Fitting a nanobody to an acyl carrier protein from Nocardioides

Exposed aromatic rings are easier to cover than charged groups, which give up favorable contact with water when buried. This site on an acyl carrier protein from Nocardioides presented both, with phenylalanines and acidic residues spread over short helices and loops. The structures and binding changes described here were all computed, and none was measured.

Target sequence: MTENGRERIERILVQEWSELLPEATVEPSSNIFALGAHSLMIGRIASRCRARHGIDLEFAAFFELPVIRDLARSAAERAAAS

Starting nanobody: QVQLQESGGGLVQAGGSLRLSCAASGTISGILAMGWYRQAPGKERELVASINISGRTYYADSVKGRFTISRDNAKNTVYLQMNSLKPEDTAVYYCAVPRLIDPALGLFDFYWGQGTQVTVSS

Residues are numbered sequentially along each chain, without an antibody numbering scheme. The starting nanobody served as the first working design, and each mutant was made from, and compared with, the working design of the moment.

The first mutant, with isoleucine in place of Pro98 in CDR3, ranked worse. The proline had rested against the target's Phe63, and the mutant could not be placed reliably. Isoleucine is hydrophobic too, so the loss may reflect proline's compact shape or its restraint of the loop.

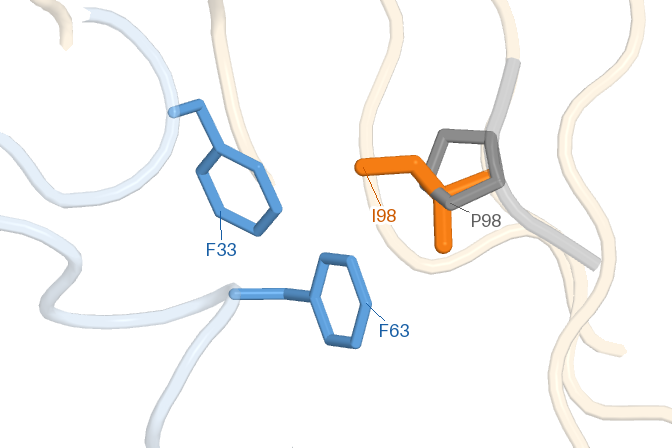
Isoleucine in place of Pro98, overlaid on the earlier pose near target Phe33 and Phe63, with the old side chain gray, the new one orange and the target blue. The close-ups each come from a single predicted structure, whose polar contacts are dashed; the text goes by what most predictions agree on, which may be fewer bonds.

Tyrosine in place of Arg56 in CDR2 left predicted binding about the same. Like arginine, it lay against the target's Leu65, and it also reached Pro66 and hydrogen-bonded to Asp70. The extra contacts brought no evident benefit, and arginine stayed.

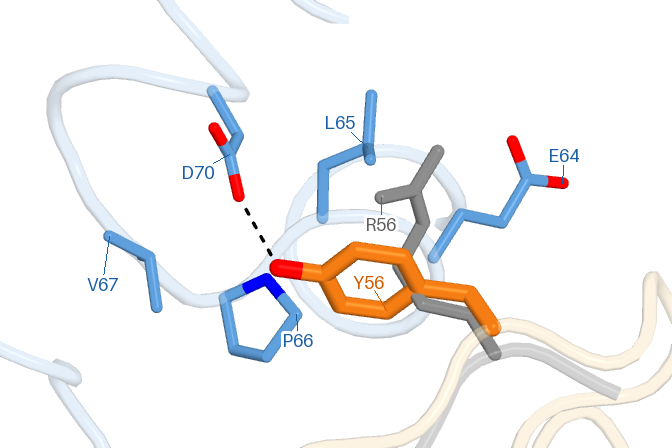
Tyrosine in place of Arg56, with target Leu65, Pro66 and Asp70.

Leucine in place of Phe108 in CDR3 was predicted to weaken binding. The ring had nestled among the target's Ser39, Ile42, Phe59 and Phe63. No dependable pose emerged for the mutant, but a smaller, branched side chain probably could not fill that space as well.

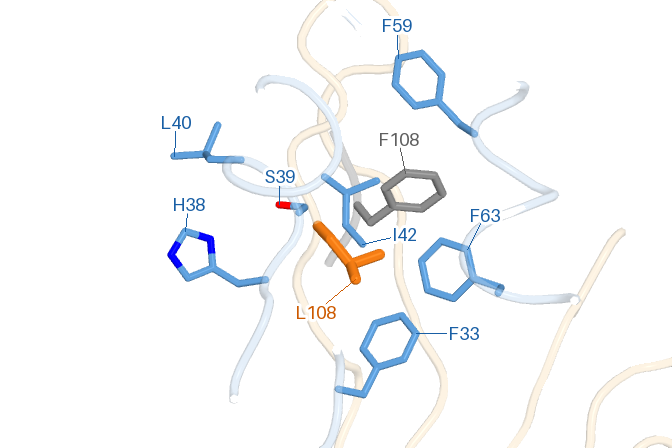
Leucine in place of Phe108, overlaid on the earlier pose near target Ser39, Ile42, Phe59 and Phe63.

A mutant with tyrosine in place of Asn52 and lysine in place of Tyr58, both in CDR2, ranked far worse. Asn52 had hydrogen-bonded to the backbone of the target's Glu64, while Tyr58 had leaned on its Asn31. The new arrangement was uncertain, and either crowding at position 52 or losing the ring at 58 could have been responsible.

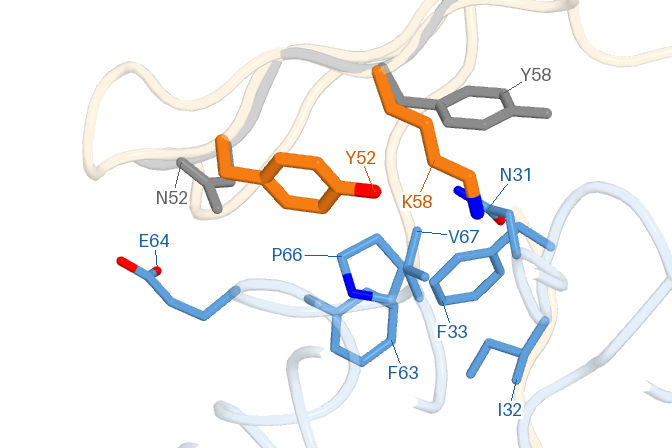
Tyrosine in place of Asn52 and lysine in place of Tyr58, overlaid on the earlier pose near target Asn31 and Glu64.

Glutamate in place of Pro98, together with methionine in place of Phe110 in CDR3, ranked worse. The original residues had touched the target's Phe63 and Phe33, respectively. A charge beside an aromatic patch and the loss of a ring were both plausible costs, though no trustworthy pose was found.

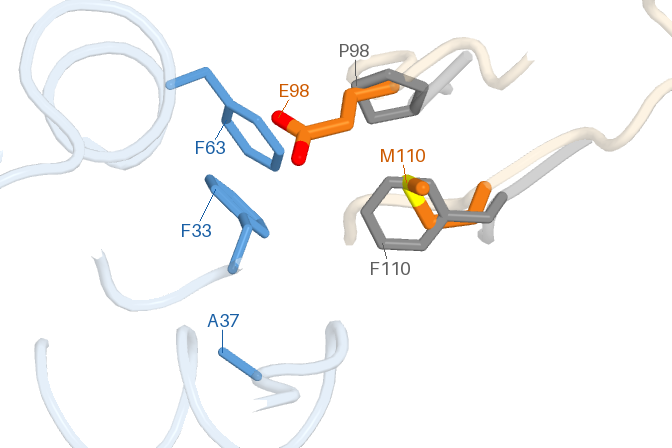
Glutamate in place of Pro98 and methionine in place of Phe110, overlaid on the earlier pose near target Phe33 and Phe63.

Isoleucine in place of Asn52, with methionine in place of Ile53, was predicted to weaken binding. The mutant's placement was unresolved. Ile53 had only grazed the target's Glu64, whereas Asn52 had made a hydrogen bond that an isoleucine side chain cannot, which casts suspicion on position 52 without isolating it.

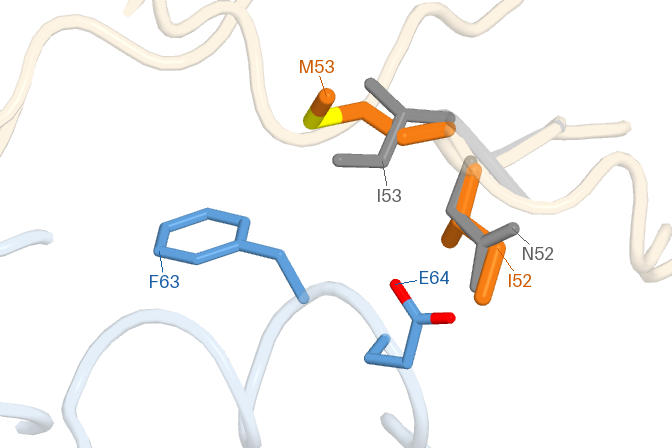
Isoleucine in place of Asn52 and methionine in place of Ile53, overlaid on the earlier pose near target Glu64.

With glutamate in place of Arg56, the nanobody ranked worse. Arginine had lain along the target's Leu65, and glutamate gave no convincing pose. Since neutral tyrosine had been tolerated, the likelier problem was a negative charge near the target's Glu64 and Asp70.

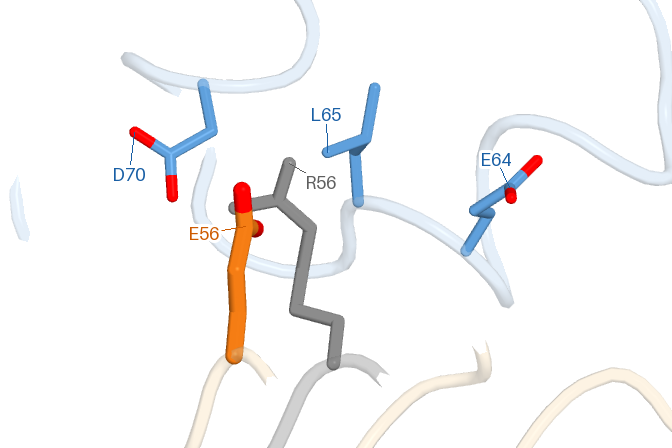
Glutamate in place of Arg56, with target Glu64, Leu65 and Asp70.

Serine in place of Asn52 was predicted to strengthen binding greatly. It stayed against the target's Glu64, trading the hydrogen bond to that residue's backbone for one to its side chain, and the nanobody's Leu107 gained contact with the target's Ser39. A smaller polar group may have let the surfaces settle together more easily. This mutant became the working design.

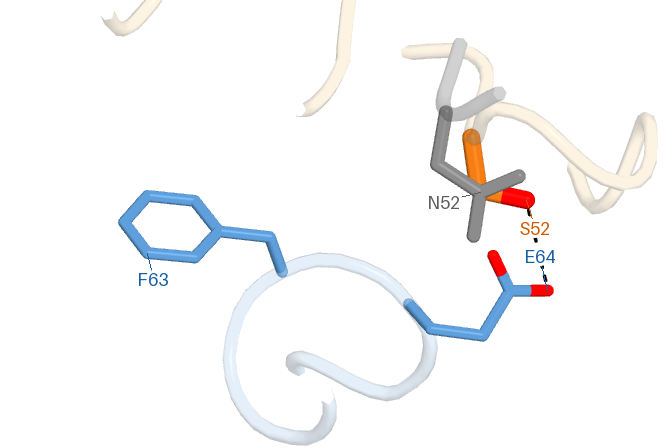
Serine in place of Asn52, with target Phe63 and Glu64.

Histidine in place of Tyr58, combined with threonine in place of Gly106 in CDR3, ranked worse. Tyr58 had by then been touching the target's Asn31 and Val67, but histidine met Pro66 instead. Threonine reached the target's Phe59, which glycine had only brushed, while the nanobody's Leu107 lost Ser39. Neither mutation could be blamed separately.

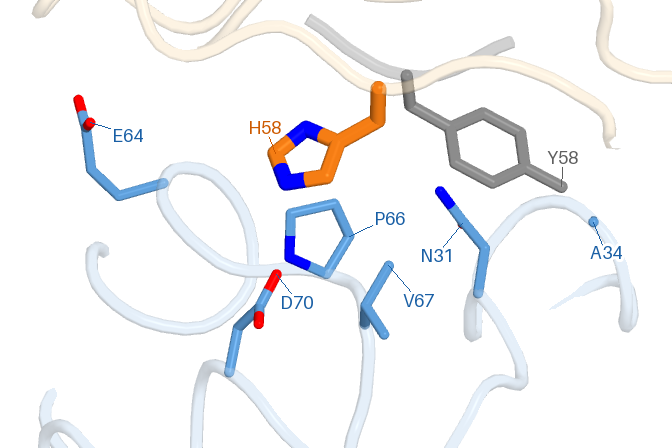
Histidine in place of Tyr58, with target Asn31, Pro66 and Val67.

Tryptophan in place of Leu32 in CDR1, with glutamine in place of Phe108, was predicted to weaken binding sharply. Leu32 had touched the target's Phe63, and Phe108 had been surrounded by its Phe33, His38, Ser39, Ile42, Phe59 and Phe63. The mutant lacked a reliable pose. A polar amide seemed ill suited to that largely hydrophobic pocket, although the bulky tryptophan may also have interfered.

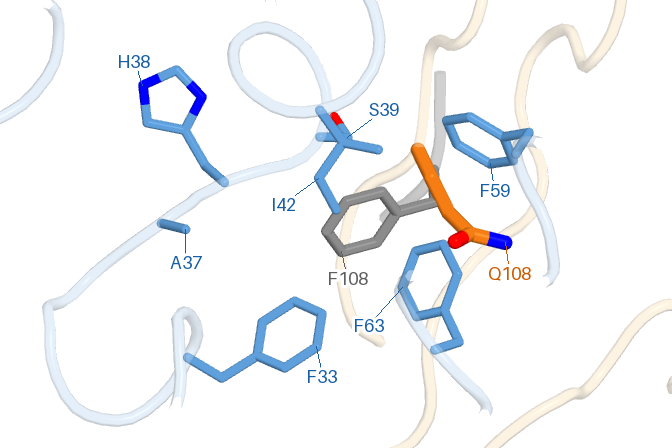
Glutamine in place of Phe108, with target Phe33, Ile42, Phe59 and Phe63.

Leucine in place of Ala33 in CDR1 ranked better. Alanine had scarcely reached the target's Phe63, whereas leucine met both Phe63 and Phe33, apparently filling spare hydrophobic space. The nanobody's Leu32, Arg56 and Tyr58 gained contacts with the target's Glu64, Asp70 and Ala34, respectively. The gain came even though Ser52 and Ser54 lost their hydrogen bonds to Glu64 and Leu107 left Ser39. Leu33 joined Ser52 in the working design.

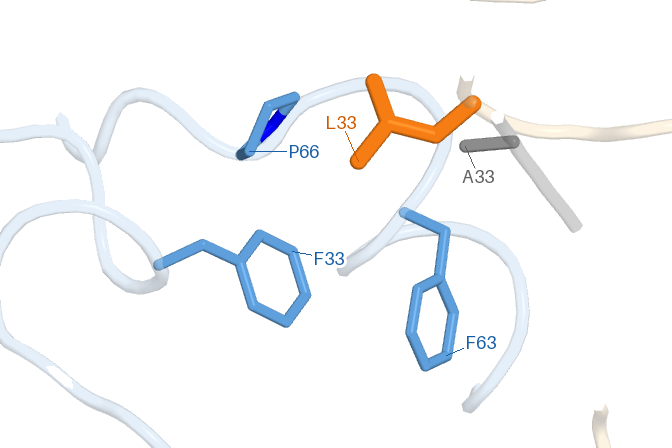
Leucine in place of Ala33, with target Phe33, Phe63 and Pro66.

Threonine in place of Ile28 in CDR1, together with arginine in place of Gly106, was predicted to strengthen binding. Position 28 made no lasting target contact in either form. Glycine's backbone had hydrogen-bonded to the target's Ser39, whereas arginine stretched across Gly43, Ala46 and Phe59, and the nanobody's Ser50 gained a hydrogen bond to the target's Asn31. Arginine's long side chain offered the more visible explanation, but it was never tested alone. Both mutations were carried forward.

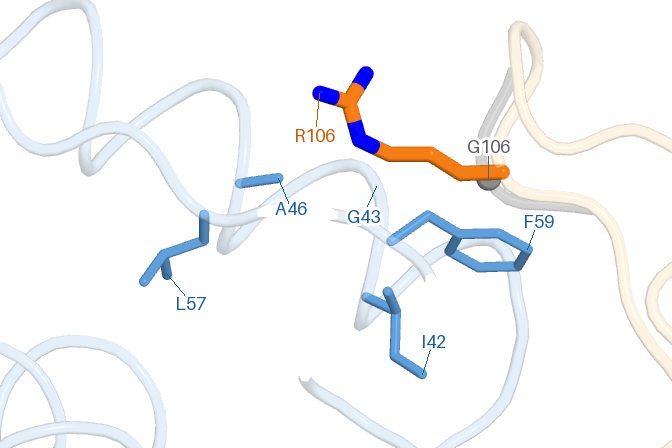
Arginine in place of Gly106, with target Gly43, Ala46 and Phe59.

A mutant with tyrosine in place of Phe110 ranked far worse. Both rings touched the target's Phe33, but neighboring contacts shifted. The nanobody's Pro98 and Leu100 gained the target's Phe33 and Ala60, respectively, while Leu32 lost Ala60 and Ser52 lost Glu64. The added hydroxyl may have been awkward to accommodate, though the contacts did not explain so large a drop.

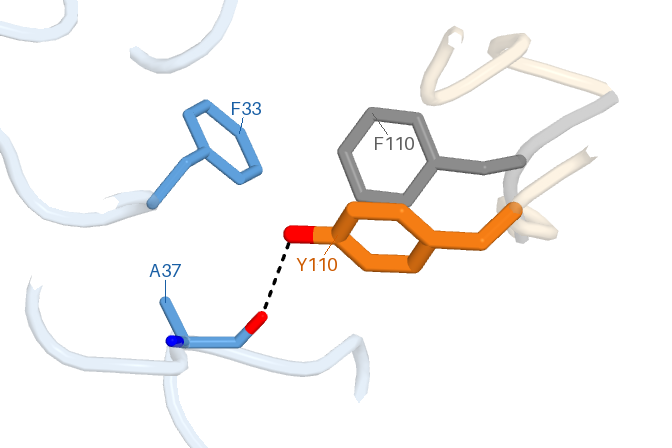
Tyrosine in place of Phe110, with target Phe33 and Ala37.

Asparagine in place of Leu32 was predicted to weaken binding. Leucine had spanned the target's Ala60, Phe63 and Glu64, and asparagine kept only Glu64. The two are similar in size, so the loss of hydrophobic contact was the likely cost.

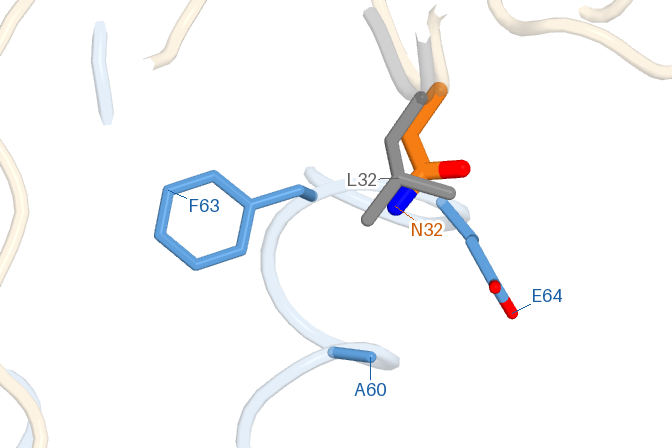
Asparagine in place of Leu32, with target Ala60, Phe63 and Glu64.

Arginine in place of Ile53 ranked about level with the working design. It formed a salt bridge with the target's Glu64, where isoleucine had made no persistent contact. An exposed ion pair often barely repays the loss of water and side-chain freedom, which may have applied here. Isoleucine was retained.

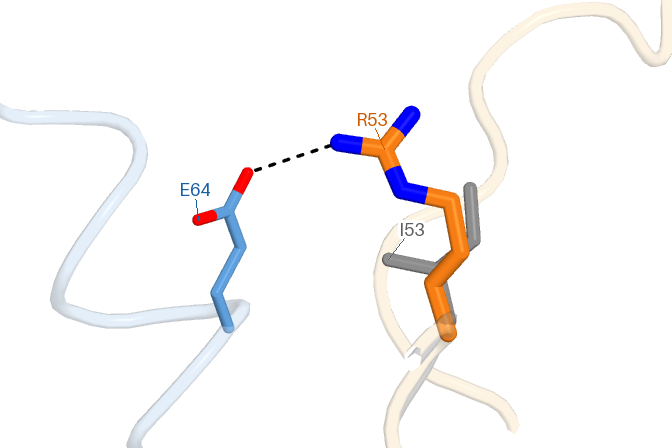
Arginine in place of Ile53, with target Glu64.

Pairing arginine in place of Ile53 with tyrosine in place of Phe110 was predicted to weaken binding greatly. Arginine now only skimmed the target's Glu64. Tyrosine kept its contact with the target's Phe33 and hydrogen-bonded to the backbone of Ala37, while the nanobody's Pro98 and Leu100 again gained Phe33 and Ala60. The single mutants pointed to tyrosine as the liability, and finding a partner for its hydroxyl did not rescue it.

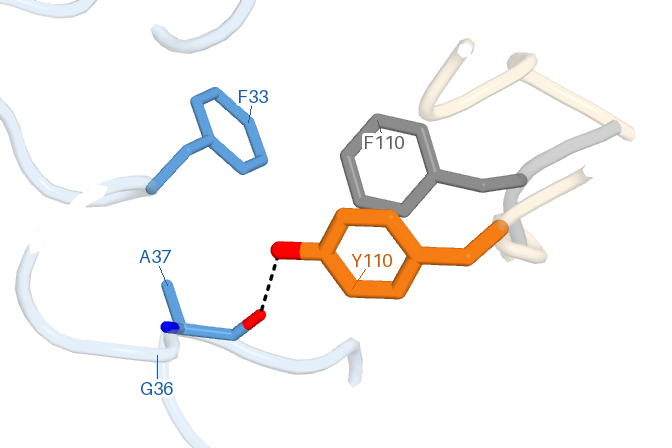
Tyrosine in place of Phe110, with target Phe33, Gly36 and Ala37.

The best design overall carried Thr28, Leu33, Ser52 and Arg106. It ranked far better than the starting nanobody, and its interface was predicted with confidence.

Final nanobody: QVQLQESGGGLVQAGGSLRLSCAASGTTSGILLMGWYRQAPGKERELVASISISGRTYYADSVKGRFTISRDNAKNTVYLQMNSLKPEDTAVYYCAVPRLIDPALRLFDFYWGQGTQVTVSS

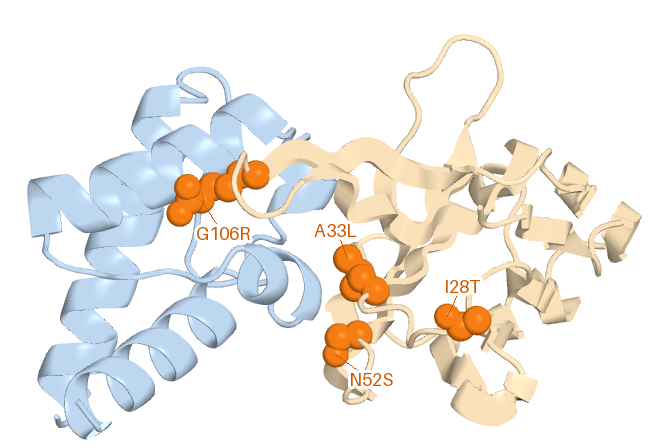
The final complex, with the target pale blue, the nanobody pale orange and the side chains that differ from the start as orange spheres.

Against this target, the predictions favored close hydrophobic coverage of its Phe33, Phe59 and Phe63. On the nanobody, that meant phenylalanine at 108 and 110, proline at 98, and leucine at 32 and 33. Near the target's Glu64, they preferred a small polar serine at nanobody position 52. Position 56 accepted tyrosine or arginine, the latter ending in a salt bridge with the target's Asp70, though also close to the like charge of Arg73. Tyr58 and Arg106 extended the nanobody's contact surface, with support only from paired mutations.

The predictions disfavored a smaller side chain at nanobody position 108, a hydroxyl on the ring at 110, a polar amide at 32, isoleucine at 98 and a negative charge at 56. They rewarded side chains that fitted the aromatic patch, while an extra hydrogen bond or salt bridge was no guarantee of stronger predicted binding.